Nanobody variants against a DUF192 protein

The target is a DUF192 domain-containing protein from Methanohalophilus.

Target sequence: MLLKVNGKMIARDVEMADNLLKRTRGLMFRMNILQDYAMFFSINKPCRFSIHMLFVPFFLDVFFLDSNYRITQIESLRPWLGFTRAKYATRYMVEMPAGSVEKFGLEVGQKMSLENTHS

Starting nanobody, numbered sequentially like the target: EVQLLESGGGEVQPGGSLRLSCAASGFTFSEYAMSWYRQAPGKQREWVSTILTDGTTYYAESVKGRFTISRDNAKNTLYLQMSSLRAEDTAVYYCAKGDIAFFVYLLPDDSWGQGTLVTVKP

Computed backbone of the complex, before any changes:
């Protein structure tokens, strides 16, 4: 699974989830995330929410997306203390390594796309 | 429908104690991490404490050693025992049902209680 913006690949390895219950069990202290990695979370009923970097010991770039995969908000969040609230009802949230915003020139208004790869 | 109802707030003198409760319904309480946040007038909401499904607890540095979070899964109730209260602890305290979306702790707007006011007199 590839993640792209404007035809440019921004992550080669995309982990996807849409079930919050499966993620409450003991995943809070990963030490870092790999290059070319993205975590793509689907929020079944679009809503506003807050996020907190509780127990995250590294910086993250976080992207809030509308139902059309359009970036509506970008947050570069500091370890442990990073806290923000979605400005708009949000359908998808993408978590990427720190520096992804600068590396790929990502901006509010751009559209993300997911592409299948050969398995 | 998620429902969280905080209680136990009130006025106390510095050095006093209070015990907050949060009655939960509309979800399987034992399957979720539960948290307390607080918001003083004119300030942003601030994390206080979290208890995980396995009973592991975490505290903000400002309350460590003074506050104790606990849960009773049989009663669907979250607690916050507060002691050695200070004027800076004055805030509305919120119970929150959270989840982990990969790395981040995610708190939908409908996963909060209405709050209970704690006032520590100067």
């Amino acid at each position: 699974m590839l993640l792209k913006v404007n035809g440019k690949m921004i992550a080669r390895d995309v982990e996807m989830a849409d079930n919050l219950l499966k993620r409450t069990r003991g995943l809070m202290f990963r030490m870092n995330i790999l290059q070319d990695y993205a975590m793509f979370f689907s929020i079944n009923k679009p809503c506003r929410f807050s996020i907190h970097m509780l127990f995250v010991p590294f910086f993250l770039d976080v992207f809030f997306l509308d139902s059309n995969y359009r970036i509506t908000q970008i947050e570069s969040l500091r370890p442990w203390l990073g806290f923000t609230r979605a400005k708009y009802a949000t359908r998808y949230m993408v978590e990427m390594p720190a520096g992804s915003v600068e590396k790929f020139g990502l901006e509010v208004g751009q559209k993300m796309s997911l592409e299948n790869t050969h398995s | 429908e998620v429902q969280l109802l905080e209680s136990g707030g009130g006025e106390v003198q510095p050095g006093g104690s209070l015990r907050l409760s949060c009655a939960a319904s509309g979800f399987t309480f034992s399957e979720y991490a539960m948290s307390w946040y607080r918001q003083a007038p004119g300030k942003q909401r601030e994390w206080v404490s979290t208890i995980l499904t396995d009973g592991t607890t975490y505290y903000a540095e400002s309350v460590k050693g003074r506050f104790t979070i606990s849960r009773d899964n049989a009663k669907n109730t979250l607690y916050l025992q507060m002691s050695s209260l200070r004027a800076e602890d004055t805030a509305v305290y919120y119970c929150a049902k959270g989840d982990i979306a990969f790395f981040v702790y995610l708190l939908p707007d409908d996963s909060w209680g209405q709050g209970t006011l704690v006032t520590v007199k100067p």

All structures and binding outcomes here are computed, not measured.

The first variant combines Y58K in the binder's CDR2 with F102G in CDR3, and computed binding goes down sharply. In the starting design, binder Y58 rests on target F55, while binder F102 lies among target residues including A17, M39, F41 and E95. The variant cannot be placed reliably on the target. Both aromatic rings go at once, so neither change can be blamed alone. The starting design remains the incumbent, the best so far, on which the next variant is built.

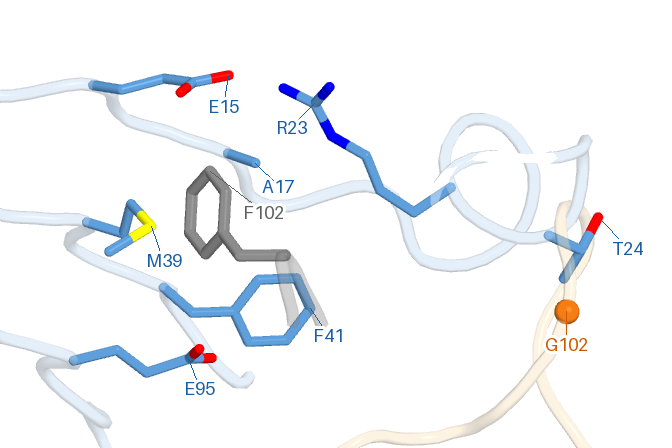
F102G laid onto the earlier pose, with the old side chain gray, the new residue orange, and target residues including M39, F41 and E95 blue. Each close-up shows one of several predicted models, with close polar atoms joined by dashes; the description keeps to bonds found in a majority of the models.

With E31M in CDR1 and D109Y in CDR3, the design ranks far lower. Binder E31 only grazes target T24, whereas binder D109 forms a backbone hydrogen bond with target R48 and a salt bridge with target R85. Tyrosine cannot supply that charge, which is a plausible cause, but the changes are paired and the new pose is uncertain.

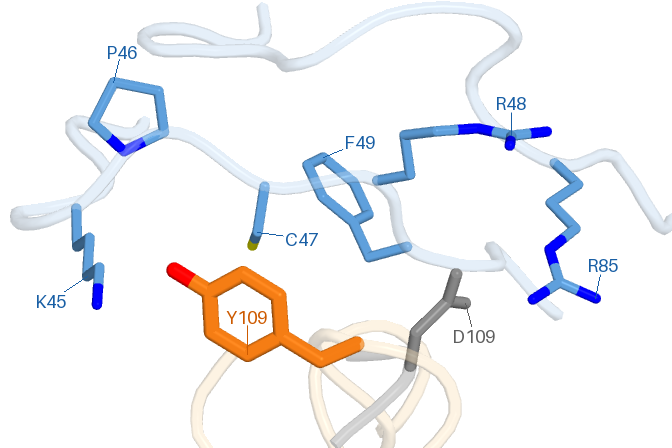
D109Y with target R48, F49 and R85.

T50M in CDR2 also sends computed binding far down. The binder's threonine sits against target L54, and a longer methionine may not fit the same space. No dependable pose emerges to confirm this.

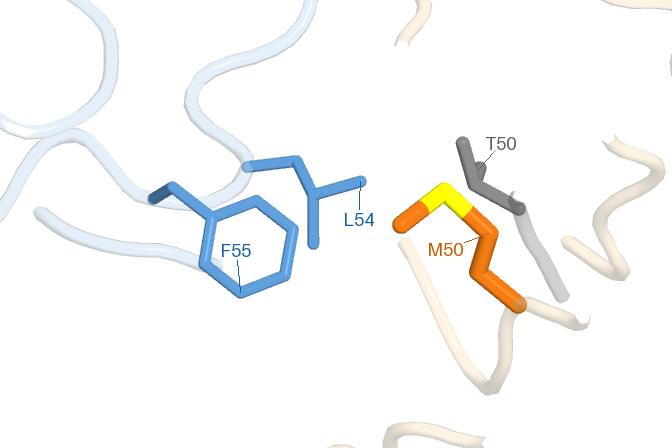
T50M with target L54 and F55.

T53Q, in the same loop, leaves the ranking about level. A glancing contact with target T24 gives way to an equally faint one with target K22, suggesting that this position contributes little. The incumbent keeps its threonine.

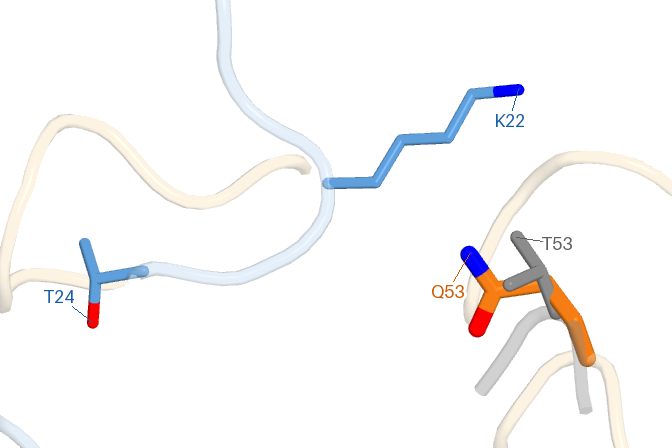
T53Q with target K22 and T24.

The CDR3 variant I100Q ranks far lower. The isoleucine lies against target R23 and M28, and with glutamine the binder finds no clear placement. A polar amide is probably a poor partner for methionine and the hydrocarbon stem of arginine.

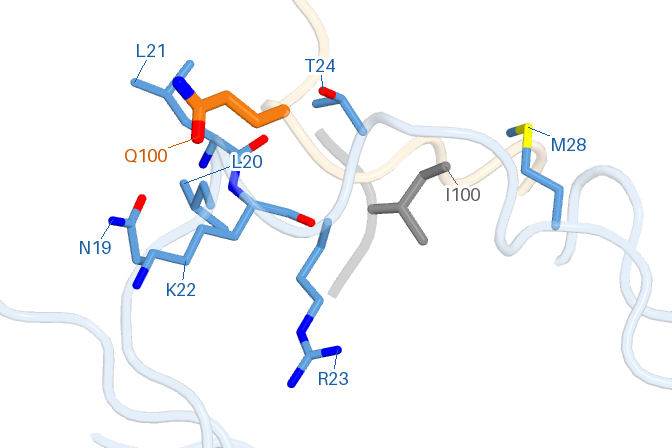
I100Q laid onto the earlier pose, with target R23, T24 and M28.

Computed binding goes up with L107I in CDR3, and this variant becomes the incumbent. Position 107 keeps its backbone hydrogen bond to target strand residue S50 but no longer packs against it. Binder L106 gains contact with target I51, while binder F102 loses target E15. Isoleucine branches at its beta carbon and favors an extended backbone, so it may help this stretch pair with the target strand.

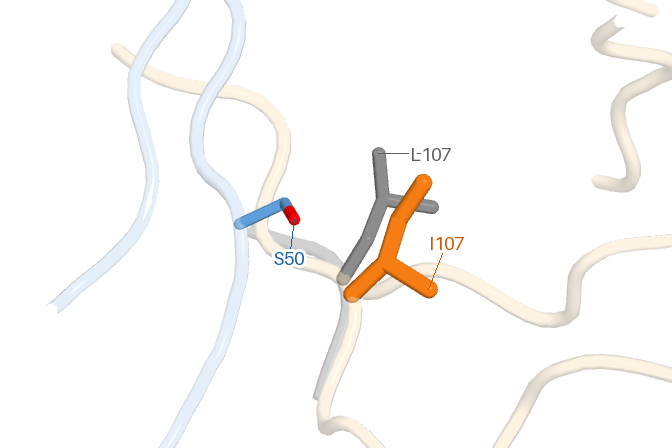
L107I with target S50.

F102I ranks far below the new incumbent. There the binder's phenylalanine touches target L27, Y37, M39, F41 and E95, while the isoleucine variant has no trustworthy pose. Hydrophobicity alone appears insufficient at this position.

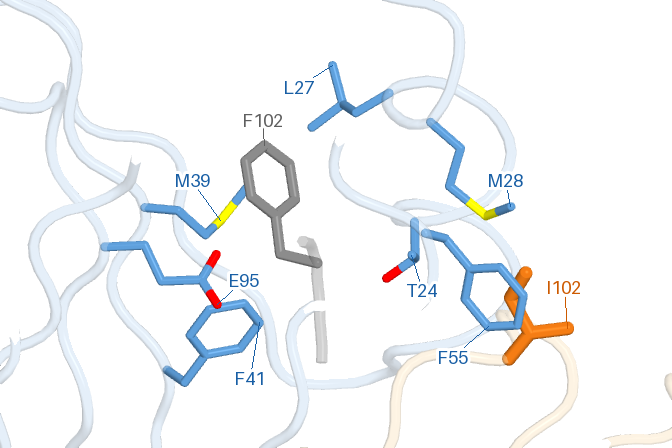
F102I laid onto the earlier pose, with target L27, M39, F41 and E95.

With F102V, computed binding goes down. Valine still reaches target L27 and M39 but gives up Y37, F41 and E95. Binder F103 picks up target Y37 and binder L106 picks up target F41, apparently without making up the loss.

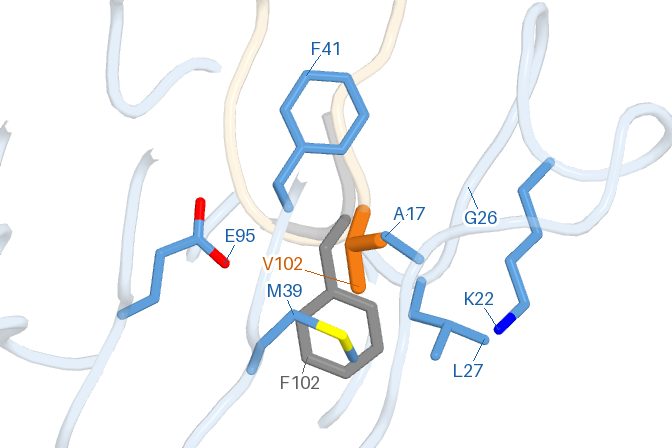
F102V with target L27, M39, F41 and E95.

D99E in CDR3 ranks higher and is carried forward. The aspartate has no lasting target contact, and the longer glutamate just brushes target N19 and F41. Elsewhere, binder E31 gains a salt bridge to target K22, binder F102 regains target E15, and binder F103 trades packing on target E95 for V56. Since the charge is unchanged, the benefit may come from a small resettling of the loops.

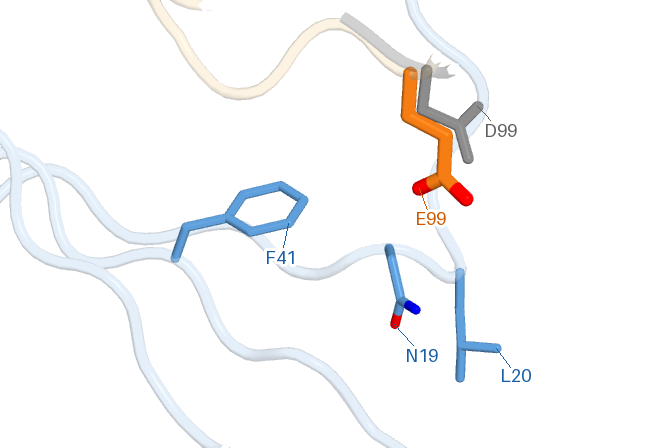
D99E with target N19, L20 and F41.

V104N, also in CDR3, takes computed binding down steeply. Valine nestles against target I51, M93 and E95. Asparagine keeps I51 and hydrogen-bonds to E95 but loses M93, and binder F102 slips away from target M16, F40 and E95. The new hydrogen bond probably cannot repay the lost packing and the cost of stripping water from an amide.

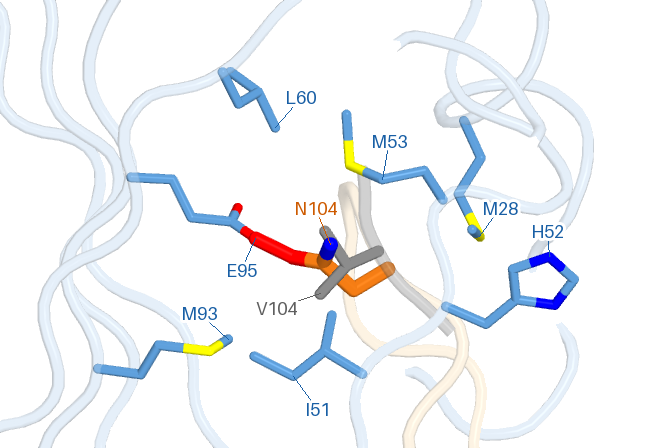
V104N with target I51, M93 and E95.

Together, F102Q and L106V in CDR3 rank lower. Glutamine hydrogen-bonds to target E15 and touches M39, but lacks the ring's broad contact with the surrounding surface. At binder position 106, leucine reaches target F41, F49, I51 and M93, whereas valine retains only F49. The salt bridge from binder E31 to target K22 also disappears. Both changes reduce packing, and their shares of the loss cannot be separated.

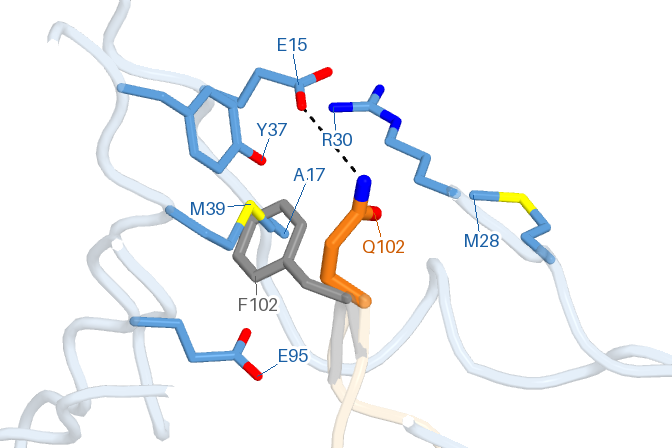
F102Q with target E15, M39 and E95.

Computed binding goes down with F102W. Tryptophan preserves much of the phenylalanine's packing, adds target L27 and hydrogen-bonds to the backbone of target F40. However, contact with target F41 is lost, as is the bridge from binder E31 to target K22. The larger ring may be accommodated at the expense of the fit elsewhere.

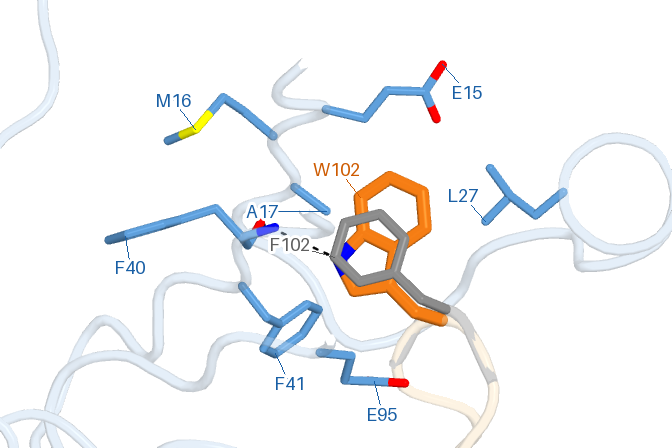
F102W with target L27, F40, F41 and E95.

L52D in CDR2 ranks far lower. The leucine only skims target F55, and the variant's placement is unresolved, so the contacts do not explain a loss this large. A charge may be costly beside that aromatic surface.

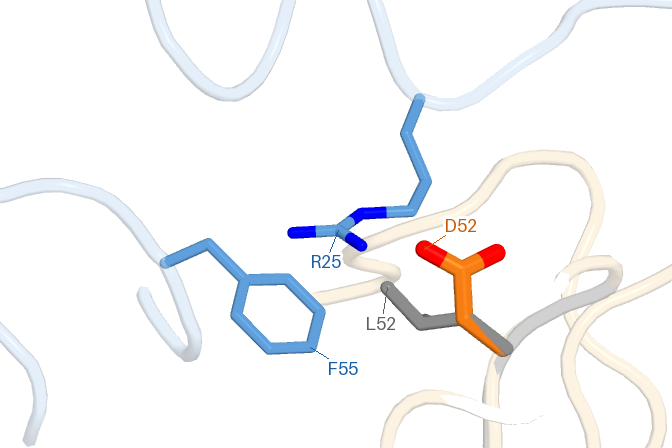
L52D laid onto the earlier pose, with target R25 and F55.

When T56S in CDR2 is paired with F102G, computed binding goes up, and both changes enter the incumbent. Neither threonine nor serine at 56 holds a target contact. Glycine gives up the ring's packing and lies only loosely by target L27, M39, F41 and E95. Its binder neighbor F103 leaves target M39 and V56 for L27, Y37 and E95, while binder L106 loses target M93.

Glycine may permit a backbone shape that seats F103 better, an option that isoleucine, valine, glutamine and tryptophan would not offer. Still, no variant isolates it from T56S. Its presence in the first variant now casts suspicion on Y58K, although that design also lacked L107I and D99E.

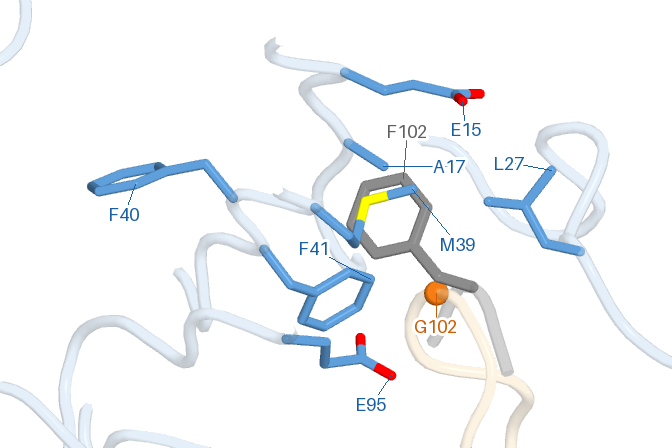
F102G with target L27, M39, F41 and E95.

The variant carrying Y32F in CDR1 and L106G ranks far lower. Binder Y32 leans on target K22 and hydrogen-bonds to it, while phenylalanine, lacking the hydroxyl, merely grazes target R23. Glycine at 106 leaves only faint contact where leucine met target F49 and I51, and the backbone of binder V104 loses its hydrogen bond to target E95. Either change could be responsible.

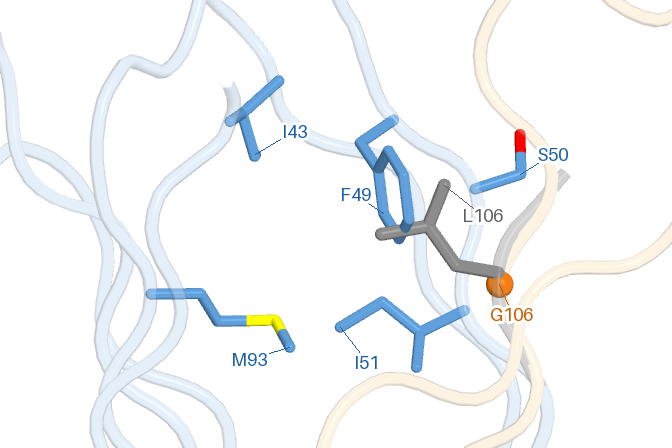
L106G with target F49, S50 and I51.

Y32R combined with A101L in CDR3 brings computed binding down. Arginine loses the tyrosine's hold on target K22, perhaps through repulsion between like charges. Leucine extends alanine's contact with target F41 to N19 and M93, but binder F103 loses target Y37, and the bond from binder V104 to target E95 again breaks. Added bulk may displace the loop, though its effect is not separable from that of Y32R.

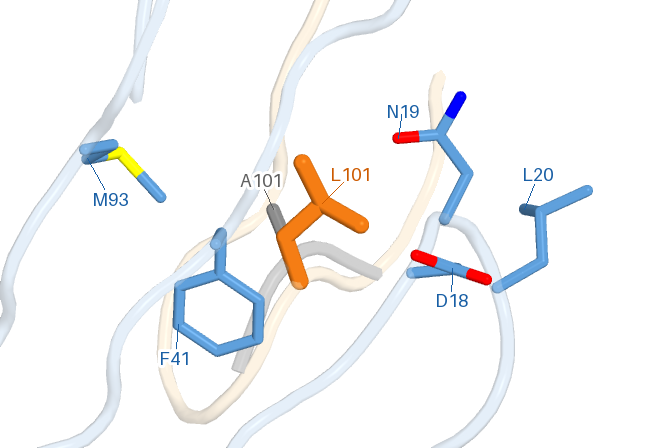
A101L with target N19, F41 and M93.

A33P in CDR1 ranks higher and is kept. Neither alanine nor proline touches the target persistently, yet binder L52 now meets target F29 and binder I100 meets target R25. Proline restricts the backbone, so it may act indirectly by positioning the neighboring loops.

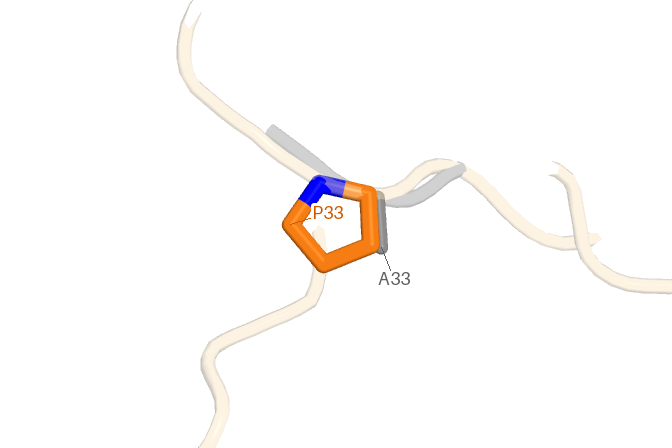
A33P, with no target residue close enough to be drawn.

This incumbent is the best design overall. It carries A33P, T56S, D99E, F102G and L107I, ranks far higher than the start, and has a confidently predicted interface.

Final sequence: EVQLLESGGGEVQPGGSLRLSCAASGFTFSEYPMSWYRQAPGKQREWVSTILTDGSTYYAESVKGRFTISRDNAKNTLYLQMSSLRAEDTAVYYCAKGEIAGFVYLIPDDSWGQGTLVTVKP

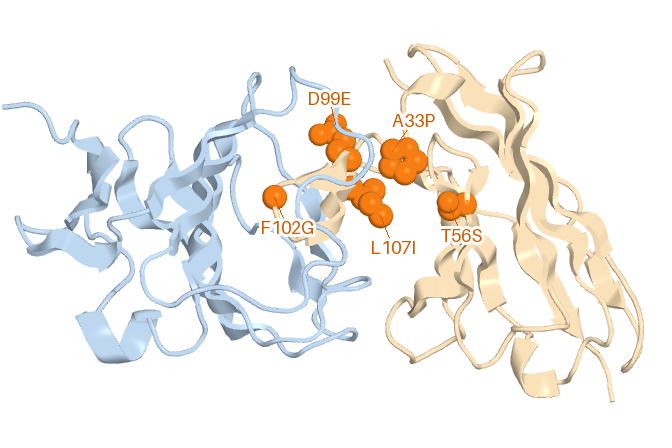
The final complex, with the target pale blue, the binder pale orange and the side chains that differ from the start as orange spheres.

The predictions favor a binder whose CDR3 combines nonpolar packing with backbone hydrogen bonds. Binder I100 lies on target R25, G26 and M28, and the small A101 on target F41. The ring of binder F103 sits among target L27, R30, I33, Y37, F58, L60 and E95. Aliphatic side chains suit binder 104, against target I51 and M93, and binder 106, against target F49 and I51. The backbones of binder G102, Y105, I107 and D109 pair with target L27, H52, S50 and R48, respectively. Residues that may shape the loops also count: proline at 33, glutamate at 99, isoleucine at 107 and, in company with S56, glycine at 102.

Around this core, the favored design sets the acidic binder residues D54 and D109 against target R25 and R85, and binder Y32 against target K22. Binder framework residues Y37 and W47 cover target H52, with F83 and L54 alongside, while binder L52 and Y58 cover the patch formed by target F29 and F55.

The predictions disfavor polar replacements such as aspartate at binder 52, glutamine at 100 and asparagine at 104, as well as methionine at 50 and isoleucine, valine or tryptophan at 102. Paired changes suggest, less firmly, keeping binder Y32, Y58, A101, L106 and D109. In this series, a new side-chain hydrogen bond does not raise computed binding when it comes at the cost of existing packing.